Mutating an antibody Fv against a ferredoxin subunit

The target is the non-heme iron oxygenase ferredoxin subunit of Candidatus Bathyarchaeota archaeon.

Target sequence: MDAGVSLESGLIRVADTSEIAVGKTKKVTAGDIEVLVANVDGNFYALDSLCTHYGGDLSEGKLEGNILTCPIHGAKFDVTNGNVVSPPTEPLDRPEIENLPTYPLKIENHGIFIKIL

Starting Fv, with heavy (H:) and light (L:) chains each numbered sequentially: VH: EVQLQESGPSLVKPSQTLSLTCSVTGDSVKRGIWSWIRKFPGNKLEYMGYIGRKDKTYYHPSLKSRISITRDTSKNQYYLQLNSVTTEDTATYYCARGVLTYWGQGTSVTVSS VL: DIVLTQSPATLSVTPGDSVSLSCRASQSVSNLLHWYQQKSHESPRLLIKYASKLNSGIPSRFSGSGSGTDFTLSINSVETEDFGMYFCQQFDRPPFTFGGGTKLEIK

The predicted pose of the binder on its target:
Amino acid sequence: MDAGVSLESGLIRVADTSEIAVGKTKKVTAGDIEVLVANVDGNFYALDSLCTHYGGDLSEGKLEGNILTCPIHGAKFDVTNGNVVSPPTEPLDRPEIENLPTYPLKIENHGIFIKIL
Amino acid sequence: EVQLQESGPSLVKPSQTLSLTCSVTGDSVKRGIWSWIRKFPGNKLEYMGYIGRKDKTYYHPSLKSRISITRDTSKNQYYLQLNSVTTEDTATYYCARGVLTYWGQGTSVTVSS
Amino acid sequence: DIVLTQSPATLSVTPGDSVSLSCRASQSVSNLLHWYQQKSHESPRLLIKYASKLNSGIPSRFSGSGSGTDFTLSINSVETEDFGMYFCQQFDRPPFTFGGGTKLEIK
């Protein structure tokens, strides 16, 4: 498999759609970054793999519907747009929580492609 | 896979500034949280601080007056500066990502005349 | 600051023994505690995440338990490669702190 090479600038093949079941996530490498791909009812979304609070690994979090919960301090994100829907419950000295960056994603011939720019 | 590697001097004189570089591959330093930790002689570990999104930093209170953590996203590196070092700053220094899942190999720094 | 107290400071065992290492926190850290192994001249190696979740690639003879203030790392049937230092580390709130470590050594 010629992973990571695409004819379109910045488009990188990261997985096959069959690798990520409905309601599941998979951490993948796209170029020089780690990205989380989520399957929500057959629709795929790509986000940063690290929680914007303390950098918890979101691939170890719980996805319920379209809501992903960080395993560290419980921040919740809508994976369809990256928005924070519930802040972490943690004390004052933590970094301010922010929306997760998202990445454009394209499905082509059962391949999942992500644009990194 | 995320890899981190520390570089910098192994010997620094008292009162000078210790400057270390962490070079990162497999992820971008412009997102996430990037930490510095040190291990003193006697196996005591100290979390020194981090740089996170929008260049927000956190520093251990005991170091706050003399520590600076910065980054250069074009080089995919982040840095530690520790001013006015004394022999008590002799330690192995580690860079690490996130909740310390990935660590660099460590670099030994001695502060001595 | 949250103080993590590890005991014992040193544990001398024969390969094949089963052991438990203790980490006690001065305040509740819920399950936000990691366990690390560090052998001589190596970086810390993450063993257990969130008090009880085995990290990828770590042998199943390692396990973790506890929540709140009392945590245990267990090693069933210690192997010669397991000797070294073990640290607990909390990430409930800054400053993130480490325990003083337990040295596991051959008897």
């Amino acid at each position: 498999m010629d992973a990571g090479v695409s004819l379109e600038s910045g488009l990188i093949r990261v997985a096959d759609t069959s690798e990520i079941a409905v309601g599941k996530t998979k951490k993948v490498t796209a170029g020089d970054i780690e990205v989380l791909v989520a399957n929500v009812d057959g629709n795929f979304y790509a986000l940063d793999s690290l929680c914007t609070h303390y950098g918890g690994d979101l691939s170890e979090g719980k996805l319920e519907g379209n809501i992903l919960t960080c395993p560290i301090h419980g921040a919740k994100f809508d994976v369809t747009n990256g928005n924070v829907v519930s802040p972490p419950t943690e004390p004052l000295d933590r970094p301010e929580i922010e929306n997760l960056p998202t990445y454009p994603l394209k499905i082509e011939n059962h391949g999942i492609f992500i644009k990194i720019l | 896979e995320v890899q981190l590697q520390e570089s910098g001097p192994s010997l620094v004189k008292p009162s000078q500034t210790l400057s270390l570089t962490c070079s990162v591959t497999g992820d971008s330093v412009k997102r996430g949280i990037w930490s510095w930790i040190r291990k003193f002689p006697g196996n005591k570990l100290e979390y020194m601080g981090y740089i996170g999104r929008k260049d927000k930093t956190y520093y251990h209170p005991s170091l706050k007056s003399r520590i600076s953590i910065t980054r250069d996203t074009s080089k995919n590196q982040y840095y530690l500066q520790l001013n006015s070092v004394t022999t008590e700053d002799t330690a192995t220094y580690y860079c690490a990502r996130g909740v310390l899942t990935y660590w660099g190999q460590g670099t030994s720094v001695t502060v001595s005349s | 600051d949250i103080v993590l107290t590890q005991s014992p400071a040193t544990l001398s065992v024969t390969p094949g023994d089963s052991v438990s290492l203790s980490c006690r926190a001065s305040q509740s850290v819920s399950n936000l505690l990691h366990w690390y192994q560090q052998k001589s001249h190596e970086s810390p190696r993450l063993l257990i995440k969130y008090a009880s979740k085995l990290n990828s690639g770590i042998p199943s003879r390692f396990s973790g338990s506890g929540s709140g203030t009392d945590f245990t790392l267990s090693i069933n049937s210690v192997e010669t490669e397991d000797f070294g230092m073990y640290f607990c580390q909390q990430f409930d709130r800054p400053p993130f702190t480490f325990g003083g470590g337990t040295k596991l050594e051959i008897k």

All structures and binding outcomes here come from prediction, and none from measurement.

The first variant carries L:F91K in CDR-L3 and is predicted to bind more weakly than the starting design, which serves as the template. L:Phe91 packs against target Ile72, and its backbone hydrogen-bonds to target His73. With lysine, the model cannot place the Fv reliably. A charged side chain is probably a poor partner for the hydrophobic isoleucine.

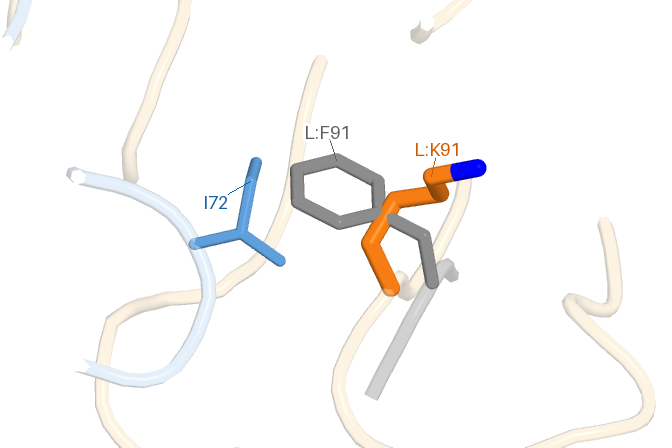
L:F91K beside target Ile72, with the old side chain in gray, the new one in orange and the target in blue. Each close-up shows one of several predicted models, with close polar atoms joined by dashes; a bond that most other predictions lack is treated as absent in the text.

Pairing H:D27G in CDR-H1 with L:L32D in CDR-L1 reduces predicted binding. In the template, H:Asp27 lies against target Ile33 and hydrogen-bonds to the backbone of target Asp32 and Glu34, while L:Leu32 rests on target Ile72. The variant yields no trustworthy complex. Glycine gives up side-chain packing and aspartate brings charge to a nonpolar contact, so either could be responsible.

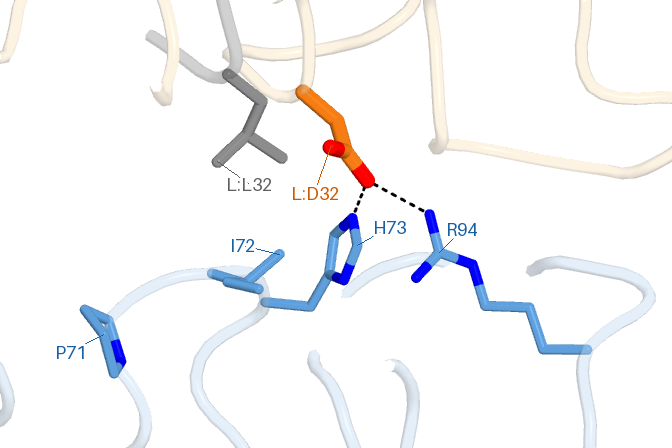
L:L32D with target Pro71, Ile72, His73 and Arg94.

On its own, H:I33D in CDR-H1 is predicted to be harmful. H:Ile33 packs against the ring of target Tyr54, and with aspartate the binding orientation becomes uncertain. The likely cost is the exchange of nonpolar surface for a carboxylate that must shed water to fit there.

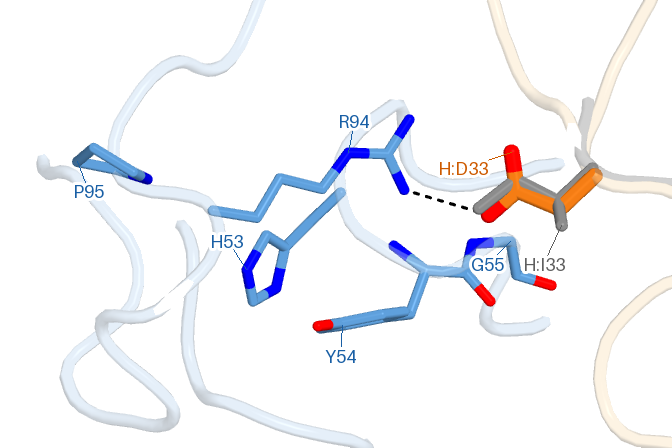
H:I33D near target His53, Tyr54 and Gly55.

With H:I33F and the CDR-L3 mutation L:P94F together, predicted affinity rises. Where isoleucine reached only target Tyr54, H:Phe33 spreads across the target loop from Thr52 to Gly55. L:Pro94 packed against target Tyr54 and Asp93, which its replacement merely grazes. Elsewhere, H:Tyr58 meets target Pro95, and L:Phe91 loses its backbone hydrogen bond. The broad ring at H:33 is a plausible source of the gain, although the two mutations are not separated. Both pass into the new template.

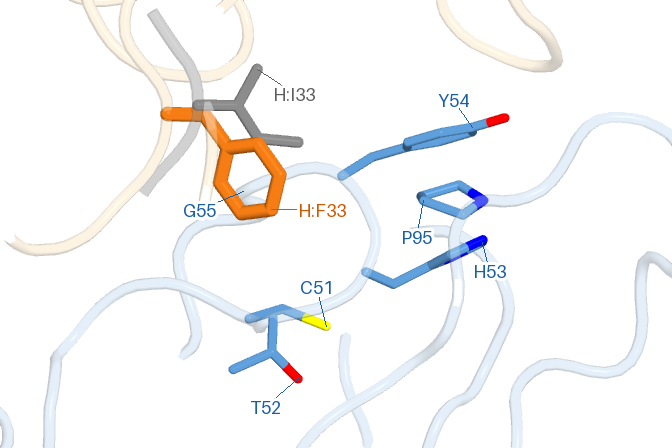
H:I33F along target Thr52, His53, Tyr54 and Gly55.

A variant combining H:R53L in CDR-H2 with H:Y102F in CDR-H3 is less likely to bind, by the model. H:Arg53 forms a salt bridge with target Asp48 and packs against target Thr52, Glu98 and Pro101. H:Tyr102 hydrogen-bonds to target Glu34. Neither new side chain can make such polar bonds, and no dependable arrangement emerges. The pair does not reveal which loss matters, or whether leucine simply fits poorly.

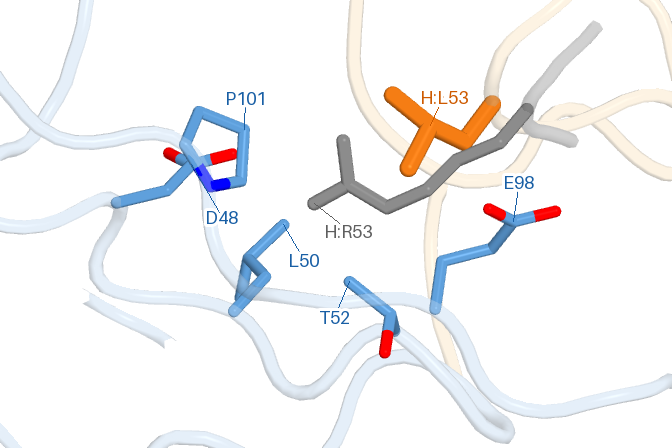
H:R53L among target Asp48, Thr52, Glu98 and Pro101.

At the neighboring CDR-H2 position, H:K54Y makes predicted affinity fall. H:Lys54 lies against target Glu98, with which it formed a salt bridge in the starting design. Tyrosine leaves the model unsure where the Fv sits, suggesting that a flexible, positive side chain suits this acidic spot better than a neutral ring.

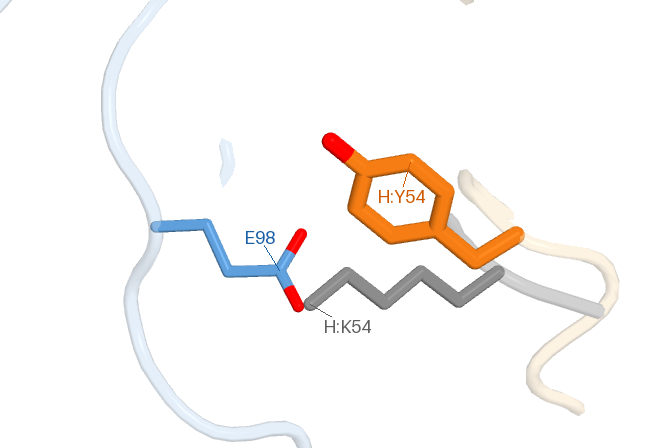
H:K54Y beside target Glu98.

When H:Y50L in CDR-H2 accompanies L:F96Y in CDR-L3, predicted binding is reduced. H:Tyr50 lightly brushes target Tyr54 and Pro95, and L:Phe96 packs against the same tyrosine. One mutation removes a ring and the other lengthens a ring with a hydroxyl. Either might distort the space around target Tyr54, but the modelled complex is too uncertain to show how.

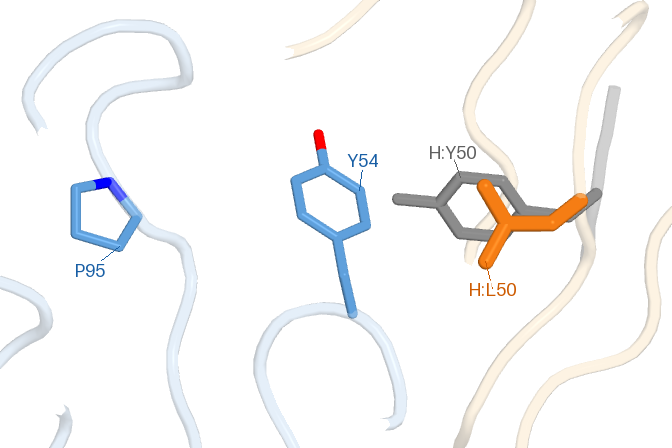
H:Y50L near target Tyr54 and Pro95.

The single mutation H:R53Y is predicted to be harmless, with binding about the same. The arginine's salt bridge to target Asp48 gives way to hydrogen bonds with that aspartate and the backbone of target Leu50, and packing against target Thr52 and Pro101 persists. A positive charge thus seems dispensable here when a large side chain fills the site. The template keeps arginine.

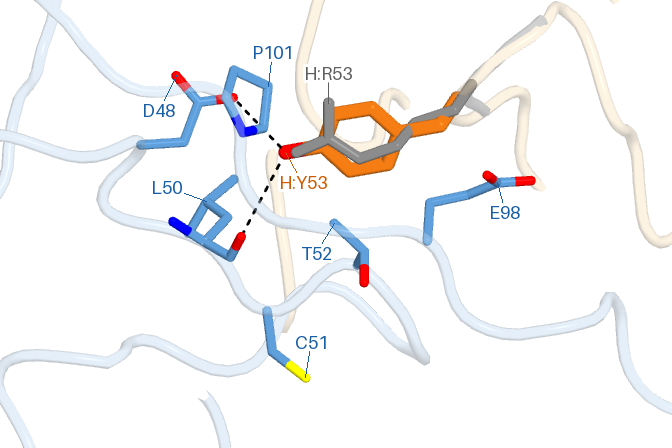
H:R53Y with target Asp48, Leu50, Thr52 and Pro101.

Combining H:F33L with H:V99I in CDR-H3 leaves predicted binding essentially unchanged. Leucine holds on to target Tyr54 and Gly55 but no longer covers Thr52 and His53. Meanwhile, H:Ile99 packs against target Tyr54 and Ile72, where valine only skimmed Tyr54 and Gly55. The changes may offset each other, or both positions may tolerate a range of hydrophobic residues. Neither mutation is retained.

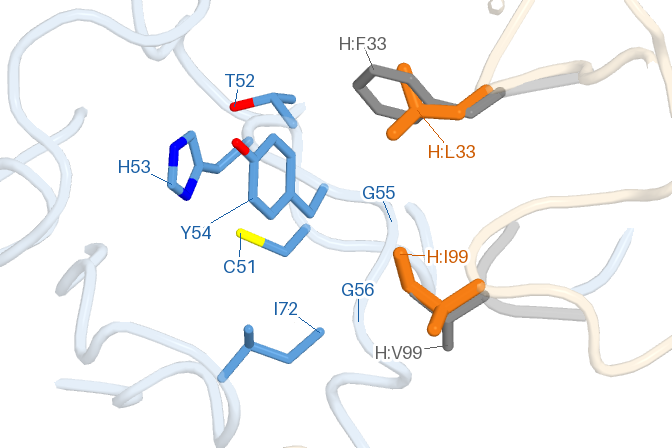
H:F33L and H:V99I around target Thr52 to Gly56 and Ile72.

The variant with H:D27L in CDR-H1 is predicted to bind more tightly. The aspartate touched target Ile33 and made a backbone hydrogen bond with target Asp32. Leucine packs against target Ile33 and Glu34, while neighboring H:Ser28 takes up the backbone bond. A contact between L:Leu32 and target His73 is lost. Leucine probably helps by adding nonpolar surface and removing a negative charge that lay close to target Glu34 in several earlier models. This variant becomes the template.

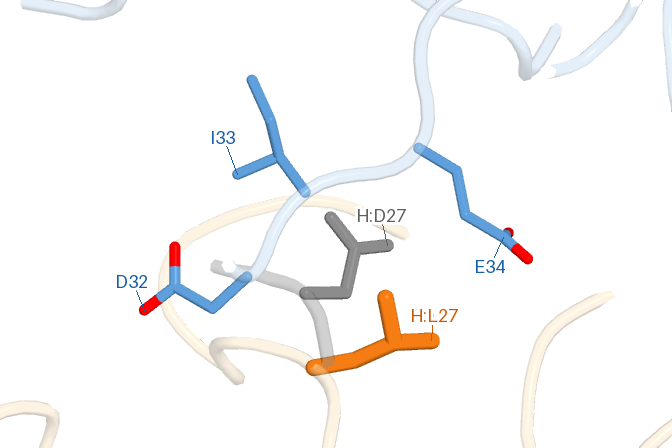
H:D27L beside target Asp32, Ile33 and Glu34.

Introducing H:V99M has no clear effect on predicted affinity. Valine sits loosely near target Gly55, Gly56 and Ile72, and methionine just as loosely near target Tyr54, Gly55 and Gly56. Although L:Tyr50 gains contact with target Ile72, the longer side chain itself finds no snug fit. Valine stays.

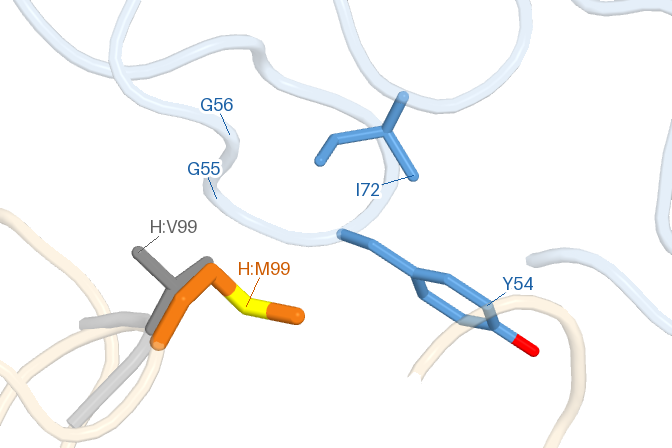
H:V99M near target Tyr54, Gly55, Gly56 and Ile72.

In CDR-L3, L:F94K is predicted to be harmful. Lysine actually packs against target Tyr54, which phenylalanine hardly reached. L:Asp92 also gains a hydrogen bond to target His73, while H:Tyr58 parts from target Pro95. These contacts do not readily explain the result, though a positive charge near target Arg94 may be unfavorable.

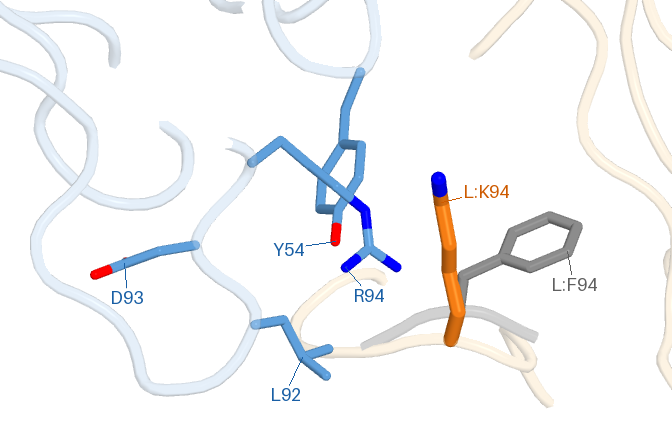
L:F94K with target Tyr54, Asp93 and Arg94.

Predicted binding is about the same with H:R53F and the CDR-H3 mutation H:R97K. H:Arg53, which in this template pairs with target Asp48 and Glu98, becomes a ring packed against target Thr52, Glu98 and Pro101. H:Lys97 preserves the salt bridge that arginine made with target Glu34. Like tyrosine before it, phenylalanine suggests that broad packing can stand in for charge at H:53. The template is left as it is.

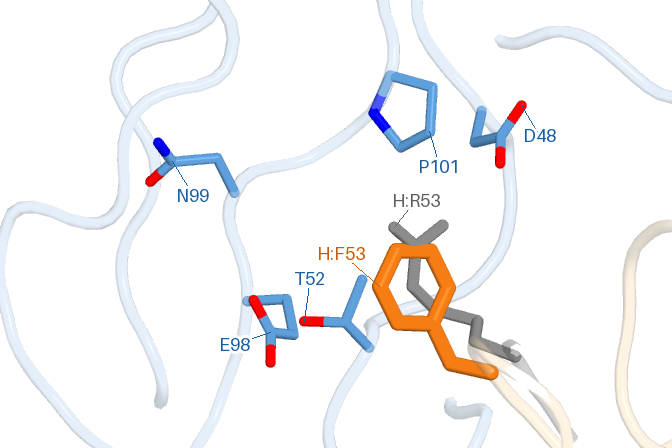
H:R53F among target Asp48, Thr52, Glu98 and Pro101.

Shortening a CDR-H1 side chain with H:R31S is predicted to be harmless. H:Arg31 packs against target Ile33 and Tyr103 and hydrogen-bonds to the tyrosine, whereas serine makes only glancing contact with the isoleucine. The lost contacts apparently contribute little, perhaps because ordering a long, flexible arginine costs about as much as they return. With nothing gained, arginine remains.

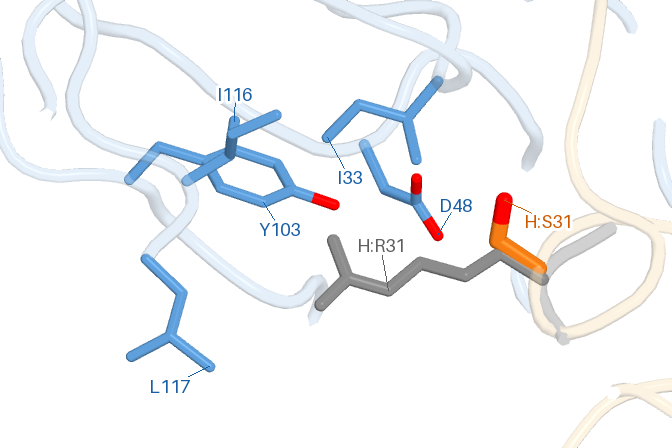
H:R31S near target Ile33, Asp48 and Tyr103.

With L:F96D in CDR-L3, predicted binding is improved. Phenylalanine simply packed against target Tyr54, but aspartate both touches it and hydrogen-bonds to it. H:Val99 also settles against target Tyr54 and Ile72. L:Asp92 gains a hydrogen bond to target His73 and H:Tyr58 leaves target Pro95, but both shifts also came with L:F94K, so they are unlikely to be decisive. A short hydrogen-bond acceptor probably suits the tyrosine from this side, an advantage that the bulkier L:Tyr96 tried earlier may lack. The mutation is carried forward.

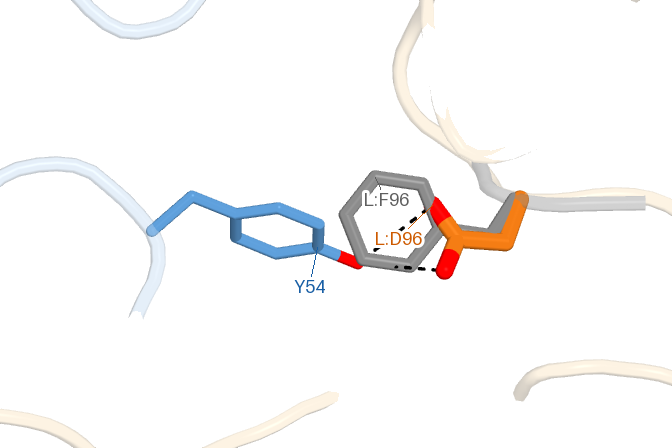
L:F96D beside target Tyr54.

The best design therefore carries H:D27L, H:I33F, L:P94F and L:F96D. It is predicted to bind far better than the starting design, and its interface is modelled with moderate confidence.

Final Fv: VH: EVQLQESGPSLVKPSQTLSLTCSVTGLSVKRGFWSWIRKFPGNKLEYMGYIGRKDKTYYHPSLKSRISITRDTSKNQYYLQLNSVTTEDTATYYCARGVLTYWGQGTSVTVSS VL: DIVLTQSPATLSVTPGDSVSLSCRASQSVSNLLHWYQQKSHESPRLLIKYASKLNSGIPSRFSGSGSGTDFTLSINSVETEDFGMYFCQQFDRFPDTFGGGTKLEIK

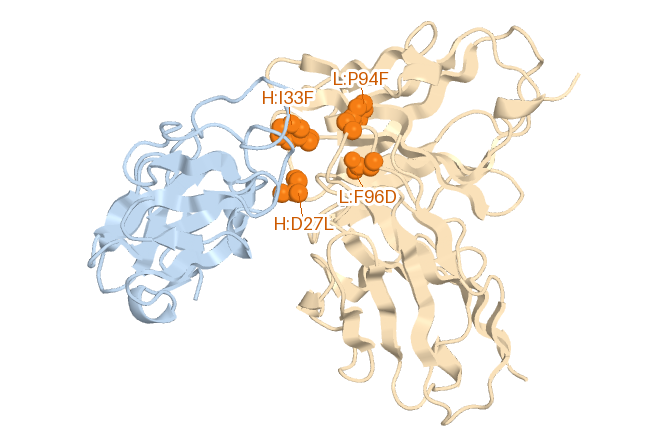
The whole final complex, with the target in pale blue, the Fv in pale orange and the side chains that differ from the start as orange spheres.

Against this target, the predictions favor surrounding its Tyr54 with a hydrophobic side chain at H:33 and a short hydrogen-bond acceptor at L:96. Aspartate is thus favored on one side of this tyrosine and disfavored on the other. Target Ile72 appears to want nonpolar partners, supplied by L:Phe91, L:Leu32 and H:Val99, and enlarging the valine brings no evident benefit. Beside target Ile33 and Glu34, leucine is preferred to aspartate at H:27.

The target's acidic residues are met by positive side chains in the final model: Glu98 by H:Lys54 and H:Arg53, Glu34 by H:Arg97, Glu96 by H:Lys56 and Glu60 by L:Lys49, although the last two pairings go untested. H:53 also accepts an aromatic ring, H:97 a lysine and H:31 a serine. The predictions argue against lysine at L:91 or L:94, aspartate at H:33 and tyrosine at H:54. They also disfavor H:D27G with L:L32D, H:R53L with H:Y102F, and H:Y50L with L:F96Y, without showing which member of each pair is responsible.